# Side-chain replacements in an antibody Fv against a bacterial HNH endonuclease

Target, a bacterial HNH endonuclease: MNTENKTFNIVEAAKAQKQYCDENPSPHFAPTSGRCWSCSRNIYEAVNHKGSEWNGVKYPDYVTGISVEKAGRELVTGCPHCNRSYCD

Starting Fv, with heavy and light chains each numbered sequentially: VH: QVQLQQSGPRLVRPSQTLSLTCAISGDSISSGDSPLSWIRQSPSRGLEWLGRTIPYLGWRNKYAVSVESRITVNPDTSRNQFTLQLNSVTPEDTALYYCARQDADIETNELTFYWGQGTLVTVSS VL: QSALTQPASVSGSPGQSITISCTGTSSVVRDNVNVHWYQQHPDKAPKVLLYEDSKRASGVSSRFSGSKSGNTASLTISGLQAEDQADYHCQSVTSGGEWVFGGGTKLTVL

Co-folded model of the target and the binder:
Amino acid sequence: MNTENKTFNIVEAAKAQKQYCDENPSPHFAPTSGRCWSCSRNIYEAVNHKGSEWNGVKYPDYVTGISVEKAGRELVTGCPHCNRSYCD
Amino acid sequence: QVQLQQSGPRLVRPSQTLSLTCAISGDSISSGDSPLSWIRQSPSRGLEWLGRTIPYLGWRNKYAVSVESRITVNPDTSRNQFTLQLNSVTPEDTALYYCARQDADIETNELTFYWGQGTLVTVSS
Amino acid sequence: QSALTQPASVSGSPGQSITISCTGTSSVVRDNVNVHWYQQHPDKAPKVLLYEDSKRASGVSSRFSGSKSGNTASLTISGLQAEDQADYHCQSVTSGGEWVFGGGTKLTVL
């Protein structure tokens, strides 16, 4: 069994989160467009970040974003890129 | 085509409330989650964001710290407009005031920015 | 004082390229915090040129390009034309959700 693949697709993730919120009695906290009102990036878009080196330790490149799979199985309450919460 | 049309007085006396209106045509102010902002511009401070409301979870406001004790931004969905109220004005509030709207297209992931024409407001005795 | 620093003025001759910088602390200019660029002609509202560091707004010439490295965003105008003479503003958003603008740059085309 493979580790769960991450699919990044803005339209499909937005649909998945809407469906999740329709099926689970909770507010839809995430912006309906996916556009973070704080950093302007789309929360469902994959954003690549270059790795760094600190104190002799190399840190690898990494990706932020909310996958279709994640949007379909849990409540999205914040921006994965800038960590802004949408719950207050 | 979305357009923003501003209206309001051009002269306000110190200690009074500045009230401006931004009317939107071509789309509803409550469609999507488009932020509706007020921005002002003066020679000494340049462009200065004052605050916004968004049609998100029942209209959510955020204001600049510098004016948060004096500002209110109110949507009016029935008239398809939103207003700025700035209380207790002083001559330092003299500026060219703009309203703005930011739209997102989920299909293309594009942002579109709309600005009103500007209203010069002078605060003077 | 503005949280974003731009040169007060830049100049160039027709056909040349110029670059306008926008520098801030890492709280307002960094890898995953977007910078937008606006052009403002006299007596006109600002018009967005670039959003998300480098994406051109609809109808904006490919002569306008943007980049960001470290804590500095840059707007480059190639093939400079007389109508490019205007004020240029950069804009970012703080972690608290406030929009911040640079002080603006007056571009003169000589």

All structures and outcomes below were computational predictions, and none was confirmed by experiment.

(1) Heavy D33L in CDR-H1 and light G96V in CDR-L3 decreased predicted affinity relative to the starting Fv, which remained the working design. Heavy D33 had rested against target P31 and hydrogen-bonded to target S33 and the T32 backbone, whereas light G96 had only grazed target R84. A leucine side chain cannot form such bonds, which offered a plausible explanation, although the variant could not be placed reliably on the target.

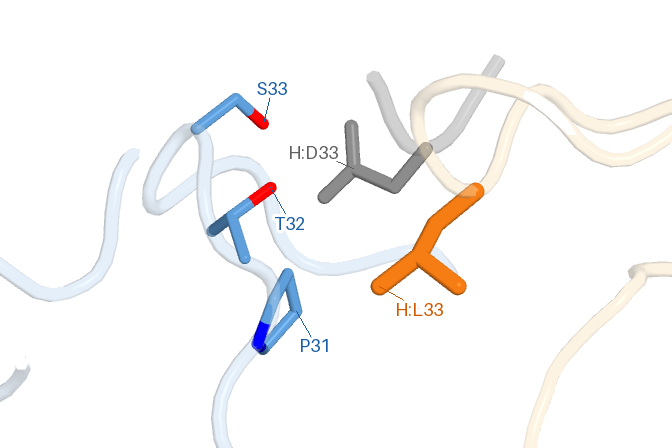
Heavy D33L near target P31, T32 and S33, with the old side chain in gray, the new one in orange and target residues in blue. In every panel, a dashed line is a polar contact in that particular model; the discussion ignores those that don't recur across predictions.

(2) Heavy N109M in CDR-H3, paired with light G96M, underperformed greatly in silico and gave no dependable binding mode. Heavy N109 had touched target I10 and hydrogen-bonded to target R35, N42 and E45. Methionine lacks the amide that donates and accepts hydrogen bonds, so it probably disrupted this network.

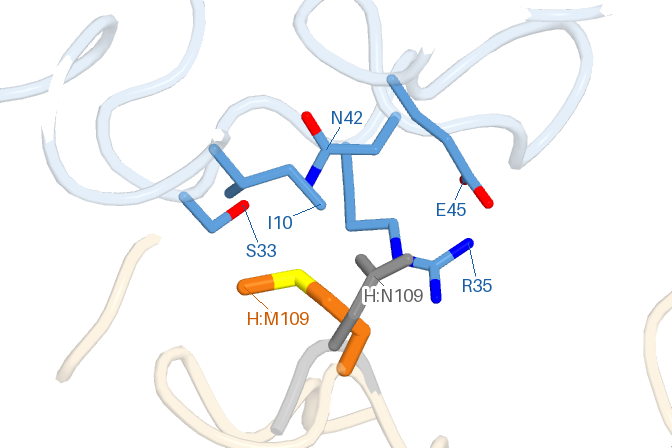
Heavy N109M, overlaid on the earlier design's pose, with target I10, R35, N42 and E45.

(3) With heavy D33L and the CDR-L1 replacement light N32H, predicted affinity decreased sharply. Light N32 had lain against target H49 and bonded to target R41 through its own backbone. The loss exceeded that of variant 1, suggesting that the larger histidine carried a cost of its own, but the modelled complex was too uncertain to show how.

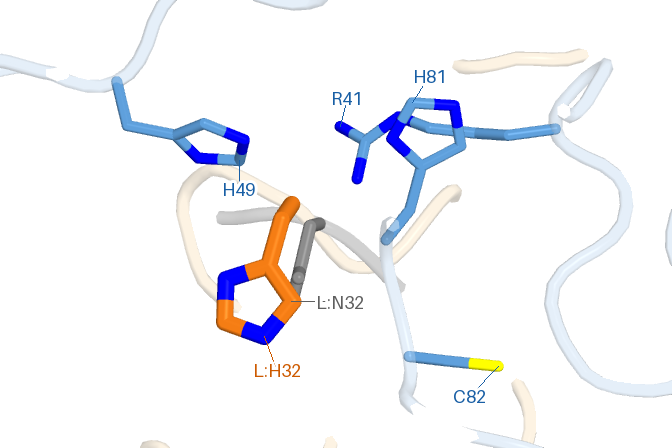
Light N32H with target R41, H49, H81 and C82.

(4) Light D31N and N32G, both in CDR-L1, left predicted affinity essentially unchanged and were not kept. Light N31 lost the backbone hydrogen bond to target R41 and only brushed target N48 and H49. Light G32 kept its backbone bond to target R41 but no longer packed against H49. Neither original side chain therefore appeared essential.

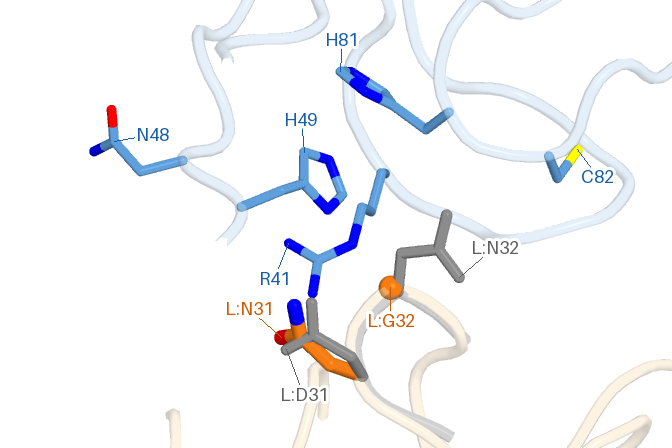
Light D31N and N32G with target R41, N48, H49 and H81.

(5) A large decrease in predicted affinity followed heavy N109S and light G97I, and no reliable pose emerged. Serine, though polar, may have been too short to reach target R35, N42 and E45 as heavy N109 had. Light G97 in CDR-L3 had made only marginal contact with target W37 and S38, and a branched hydrophobic residue there could also have contributed.

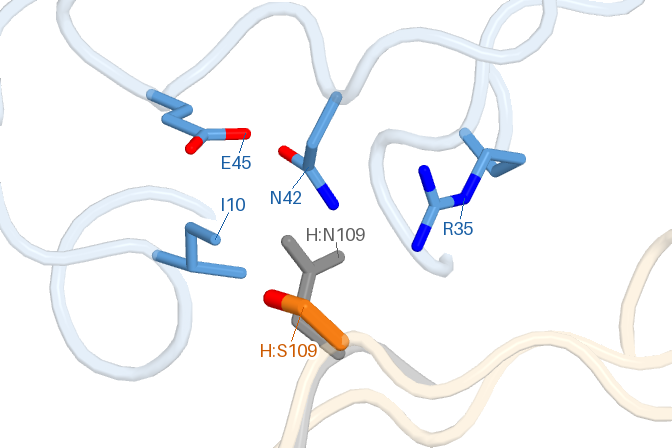
Heavy N109S with target I10, R35, N42 and E45.

(6) The variant carrying heavy D33K and heavy R52Y underperformed in silico, and its placement was uncertain. Heavy R52 in CDR-H2 had scarcely reached target W37. Lysine at heavy position 33 substituted a long, positive hydrogen-bond donor for a short, negative acceptor, probably a poor match for target T32 and S33.

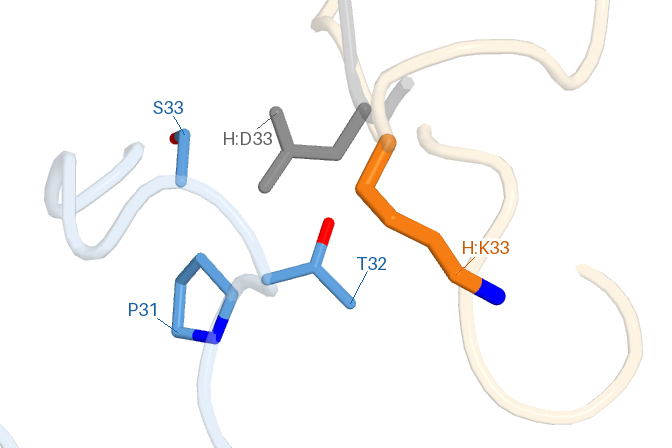
Heavy D33K with target P31, T32 and S33.

(7) Combining heavy D33L with heavy R60E in CDR-H2 decreased predicted affinity greatly. Heavy R60 had formed a salt bridge with target D88, which glutamate would be expected to repel. This may have compounded the loss of the heavy D33 hydrogen bonds, although no trustworthy pose was available to confirm it.

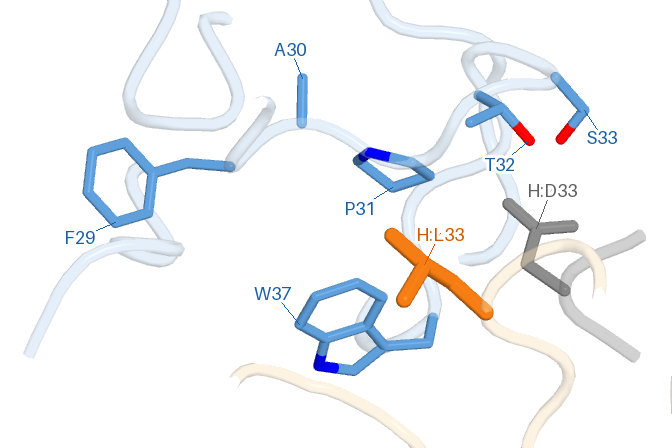
Heavy D33L with target F29, P31, T32, S33 and W37.

(8) Heavy I106Q and N109Y, both in CDR-H3, underperformed by a wide margin in silico, leaving the new contacts unresolved. Heavy I106 had packed against target I10 and S33, and glutamine made this position polar. Tyrosine was perhaps too bulky for the site of heavy N109. Methionine, serine and tyrosine there had now all accompanied large losses, pointing to a preference for asparagine, though none was tested alone.

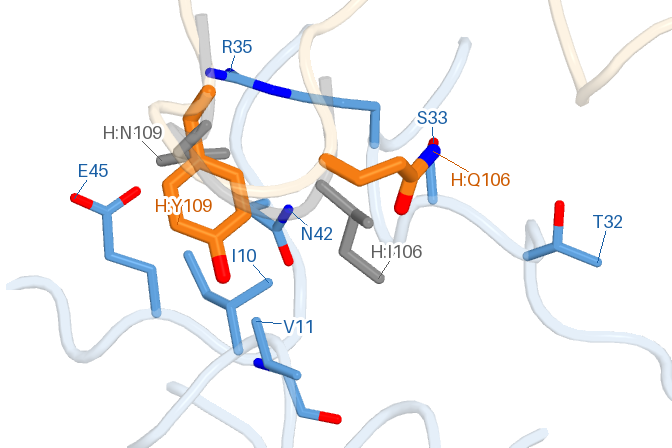
Heavy I106Q and N109Y, overlaid on the earlier design's pose, with target I10, S33, R35, N42 and E45.

(9) Heavy I106L and light N34A increased predicted affinity, and this variant became the working design. Leucine kept the contacts with target I10 and S33 and also reached V11 and A14, covering more of a hydrophobic helical surface. In CDR-L1, alanine gave up the hydrogen bonds of light N34 to target R41 and the C39 backbone, retaining only faint contact. Elsewhere, light N32 met target H81, and light E52 gained a salt bridge to target R41 while approaching the like-charged E45. Either the fuller packing or this rearrangement could have produced the gain.

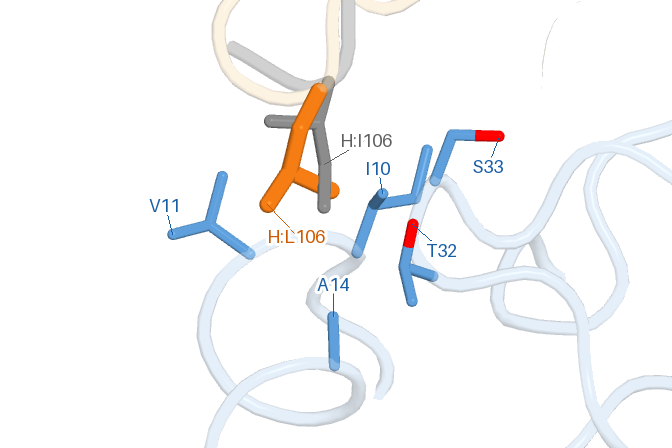
Heavy I106L with target I10, V11, A14 and S33.

(10) Heavy P35I with light G97D outperformed the working design in silico, and both were carried forward. Heavy P35 in CDR-H1 had lacked any consistent target contact, whereas isoleucine packed against target W37. Light G97 had merely skirted target S38 and R84, but aspartate hydrogen-bonded to the serine and lay against the arginine in a salt bridge. Light N32 also gained a hydrogen bond to target H49, while light K55 lost a salt bridge to target E45. Covering the aromatic ring and pairing the charge both plausibly helped, but their shares could not be separated.

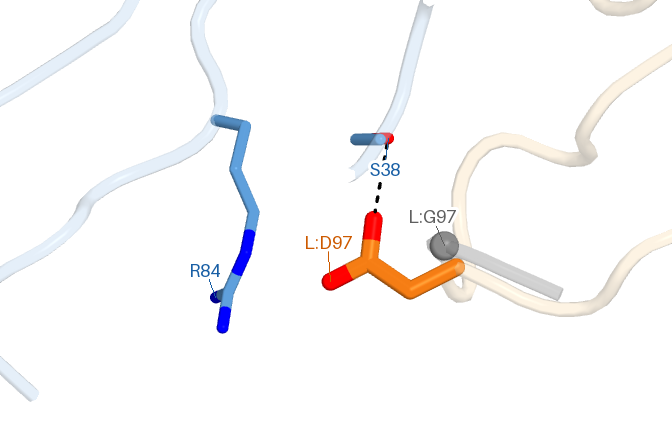
Light G97D with target S38 and R84.

(11) Light E52Y in CDR-L2 and light V93Y in CDR-L3 caused a steep decrease in predicted affinity, with no credible binding geometry. Light E52 had formed salt bridges with target R35 and R41, and light V93 had sat against target S38. Removing the acid probably left these arginines less well compensated, and either aromatic ring may have crowded the interface.

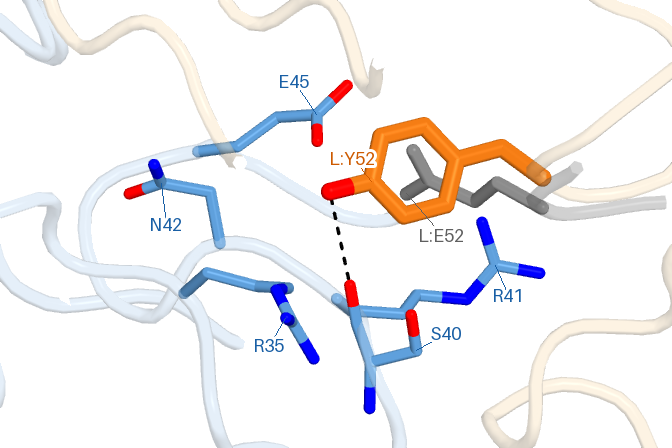
Light E52Y with target R35, S40, R41 and E45.

(12) Light V33Q and D97S performed about as well as the working design in silico and were not adopted. In CDR-L1, light Q33 made a backbone hydrogen bond to target R41, which valine had hardly touched, and light A34 packed against the same arginine. Light S97 lost the salt bridge but hydrogen-bonded to target S38 and R84, while the bond from light N32 to target H49 disappeared. A small polar residue may thus have sufficed at light position 97, unless the glutamine offset a loss.

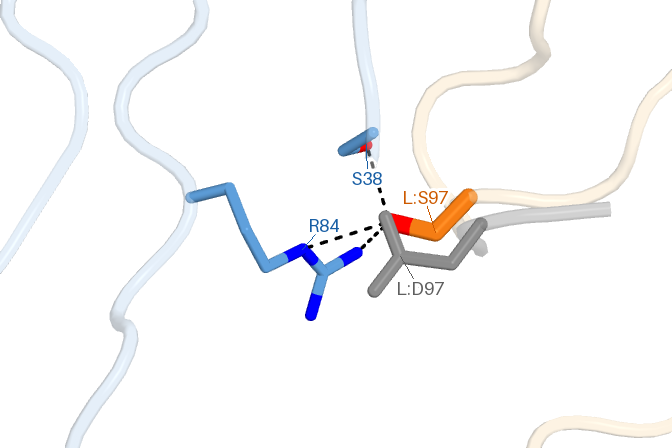
Light D97S with target S38 and R84.

(13) After heavy Y56F and light D97R were introduced, predicted affinity decreased. Heavy Y56 in CDR-H2 had packed against target W37, and phenylalanine kept that contact while adding target F29. Light R97 still touched target S38 and R84, but lost the hydrogen bond and put a positive charge beside the target arginine. The charge reversal seemed the likelier cause.

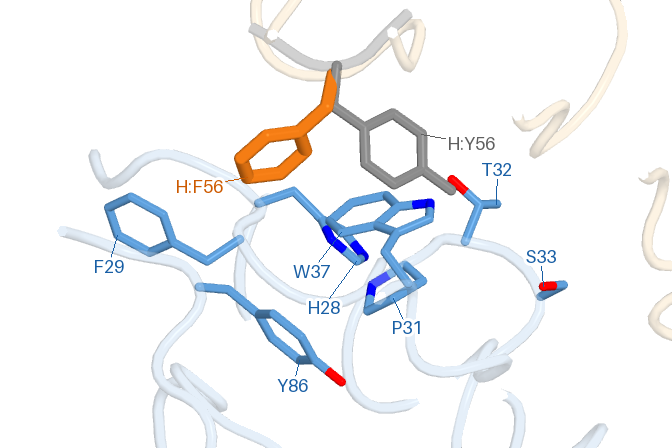
Heavy Y56F with target F29, P31, W37 and Y86.

(14) Heavy R60L together with light D97W underperformed in silico. In the working design, heavy R60 had hydrogen-bonded to the target Y86 backbone despite lying near the like-charged R84; leucine made no persistent contact. Light W97 lay against target S38 and R84 without the hydrogen bond or salt bridge of aspartate. Heavy N109 also lost its packing with target N42, and light N32 its bond to target H49. Nonpolar bulk apparently could not replace the polar interactions in this region.

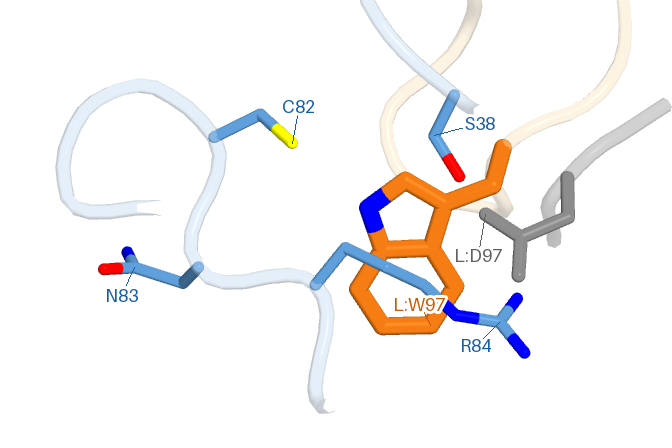
Light D97W with target S38, C82, N83 and R84.

(15) Heavy L106E and E107M in CDR-H3 decreased predicted affinity substantially. Heavy E106 hydrogen-bonded to target T32 and still touched S33, but left target I10, V11 and A14, which leucine had covered. Heavy position 107 only grazed target V11 before and after. Light K55 exchanged its proximity to target R35 for a salt bridge with E45, and light N32 lost its bond to target H49. Placing a charge at the hydrophobic patch was the most plausible source of the decrease.

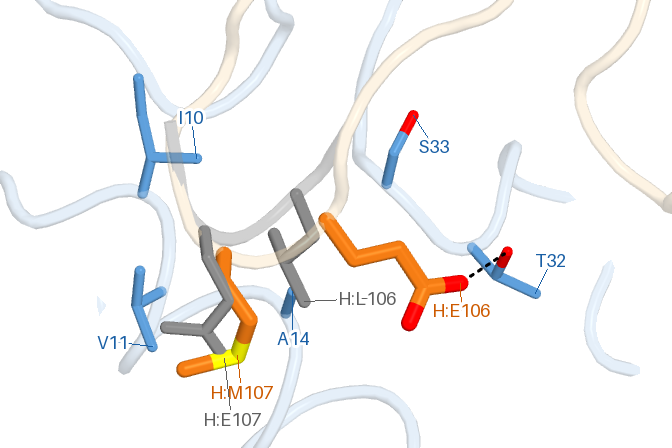
Heavy L106E and E107M with target I10, V11, A14, T32 and S33.

(16) With light K55R in CDR-L2 and light W99Q in CDR-L3, predicted affinity increased, and both replacements were kept. Light R55 remained near the like-charged target R35, as lysine had, but added a salt bridge to target E45. Light W99 had made no stable target contact, whereas glutamine hydrogen-bonded to the target S38 backbone. Heavy L57 also gained contact with target P27, and light N32 lost its bond to target H49. The new polar interactions probably helped, although neither replacement was examined alone.

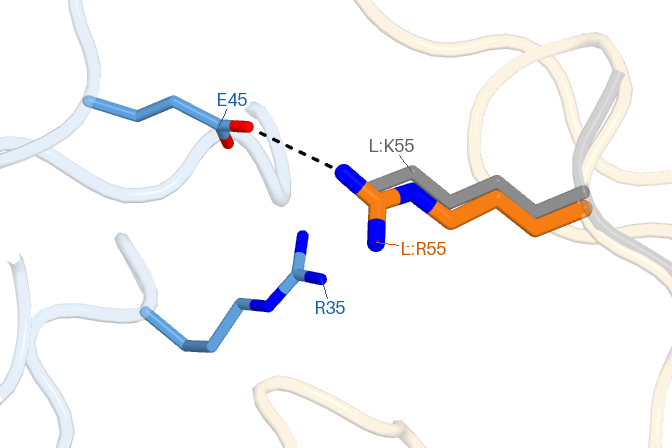
Light K55R with target R35 and E45.

Variant 16 was the best design overall and greatly outperformed the starting Fv in silico, with a confidently modelled interface. It carried heavy P35I and I106L, and light N34A, K55R, G97D and W99Q.

Final sequence: VH: QVQLQQSGPRLVRPSQTLSLTCAISGDSISSGDSILSWIRQSPSRGLEWLGRTIPYLGWRNKYAVSVESRITVNPDTSRNQFTLQLNSVTPEDTALYYCARQDADLETNELTFYWGQGTLVTVSS VL: QSALTQPASVSGSPGQSITISCTGTSSVVRDNVAVHWYQQHPDKAPKVLLYEDSRRASGVSSRFSGSKSGNTASLTISGLQAEDQADYHCQSVTSGDEQVFGGGTKLTVL

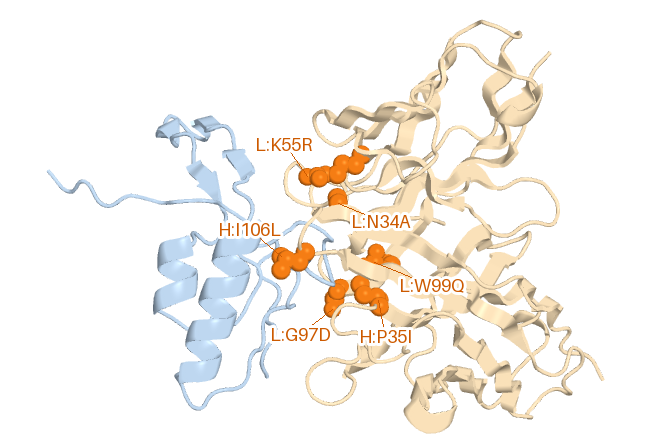
The whole final complex, with the target in pale blue, the binder in pale orange and side chains that differ from the start as orange spheres.

Because replacements were always paired, preferences at single positions remained inferences. On the heavy chain, the predictions favored hydrophobic side chains against the target's nonpolar surfaces: leucine at heavy 106 for target I10, V11 and A14, and aliphatic or aromatic residues at heavy 35, 54, 56 and 57 around target W37, F29 and P27. They also favored retaining short hydrogen-bonding residues, namely heavy D33 for target T32 and S33, and heavy N109 for target R35 and N42.

On the light chain, the predictions favored charge and polar complementarity: the acidic light E52 facing target R35 and R41, arginine at light 55 for target E45, and glutamine at light 99 for the target S38 backbone. Light 97 suited a small polar residue, aspartate or possibly serine, beside target S38 and R84, while light 31 and 32 tolerated asparagine and glycine. The predictions argued against replacing heavy D33, R60 or N109, making heavy 106 polar or charged, introducing tyrosines at light 52 and 93 together, and placing a bulky or positive side chain at light 97.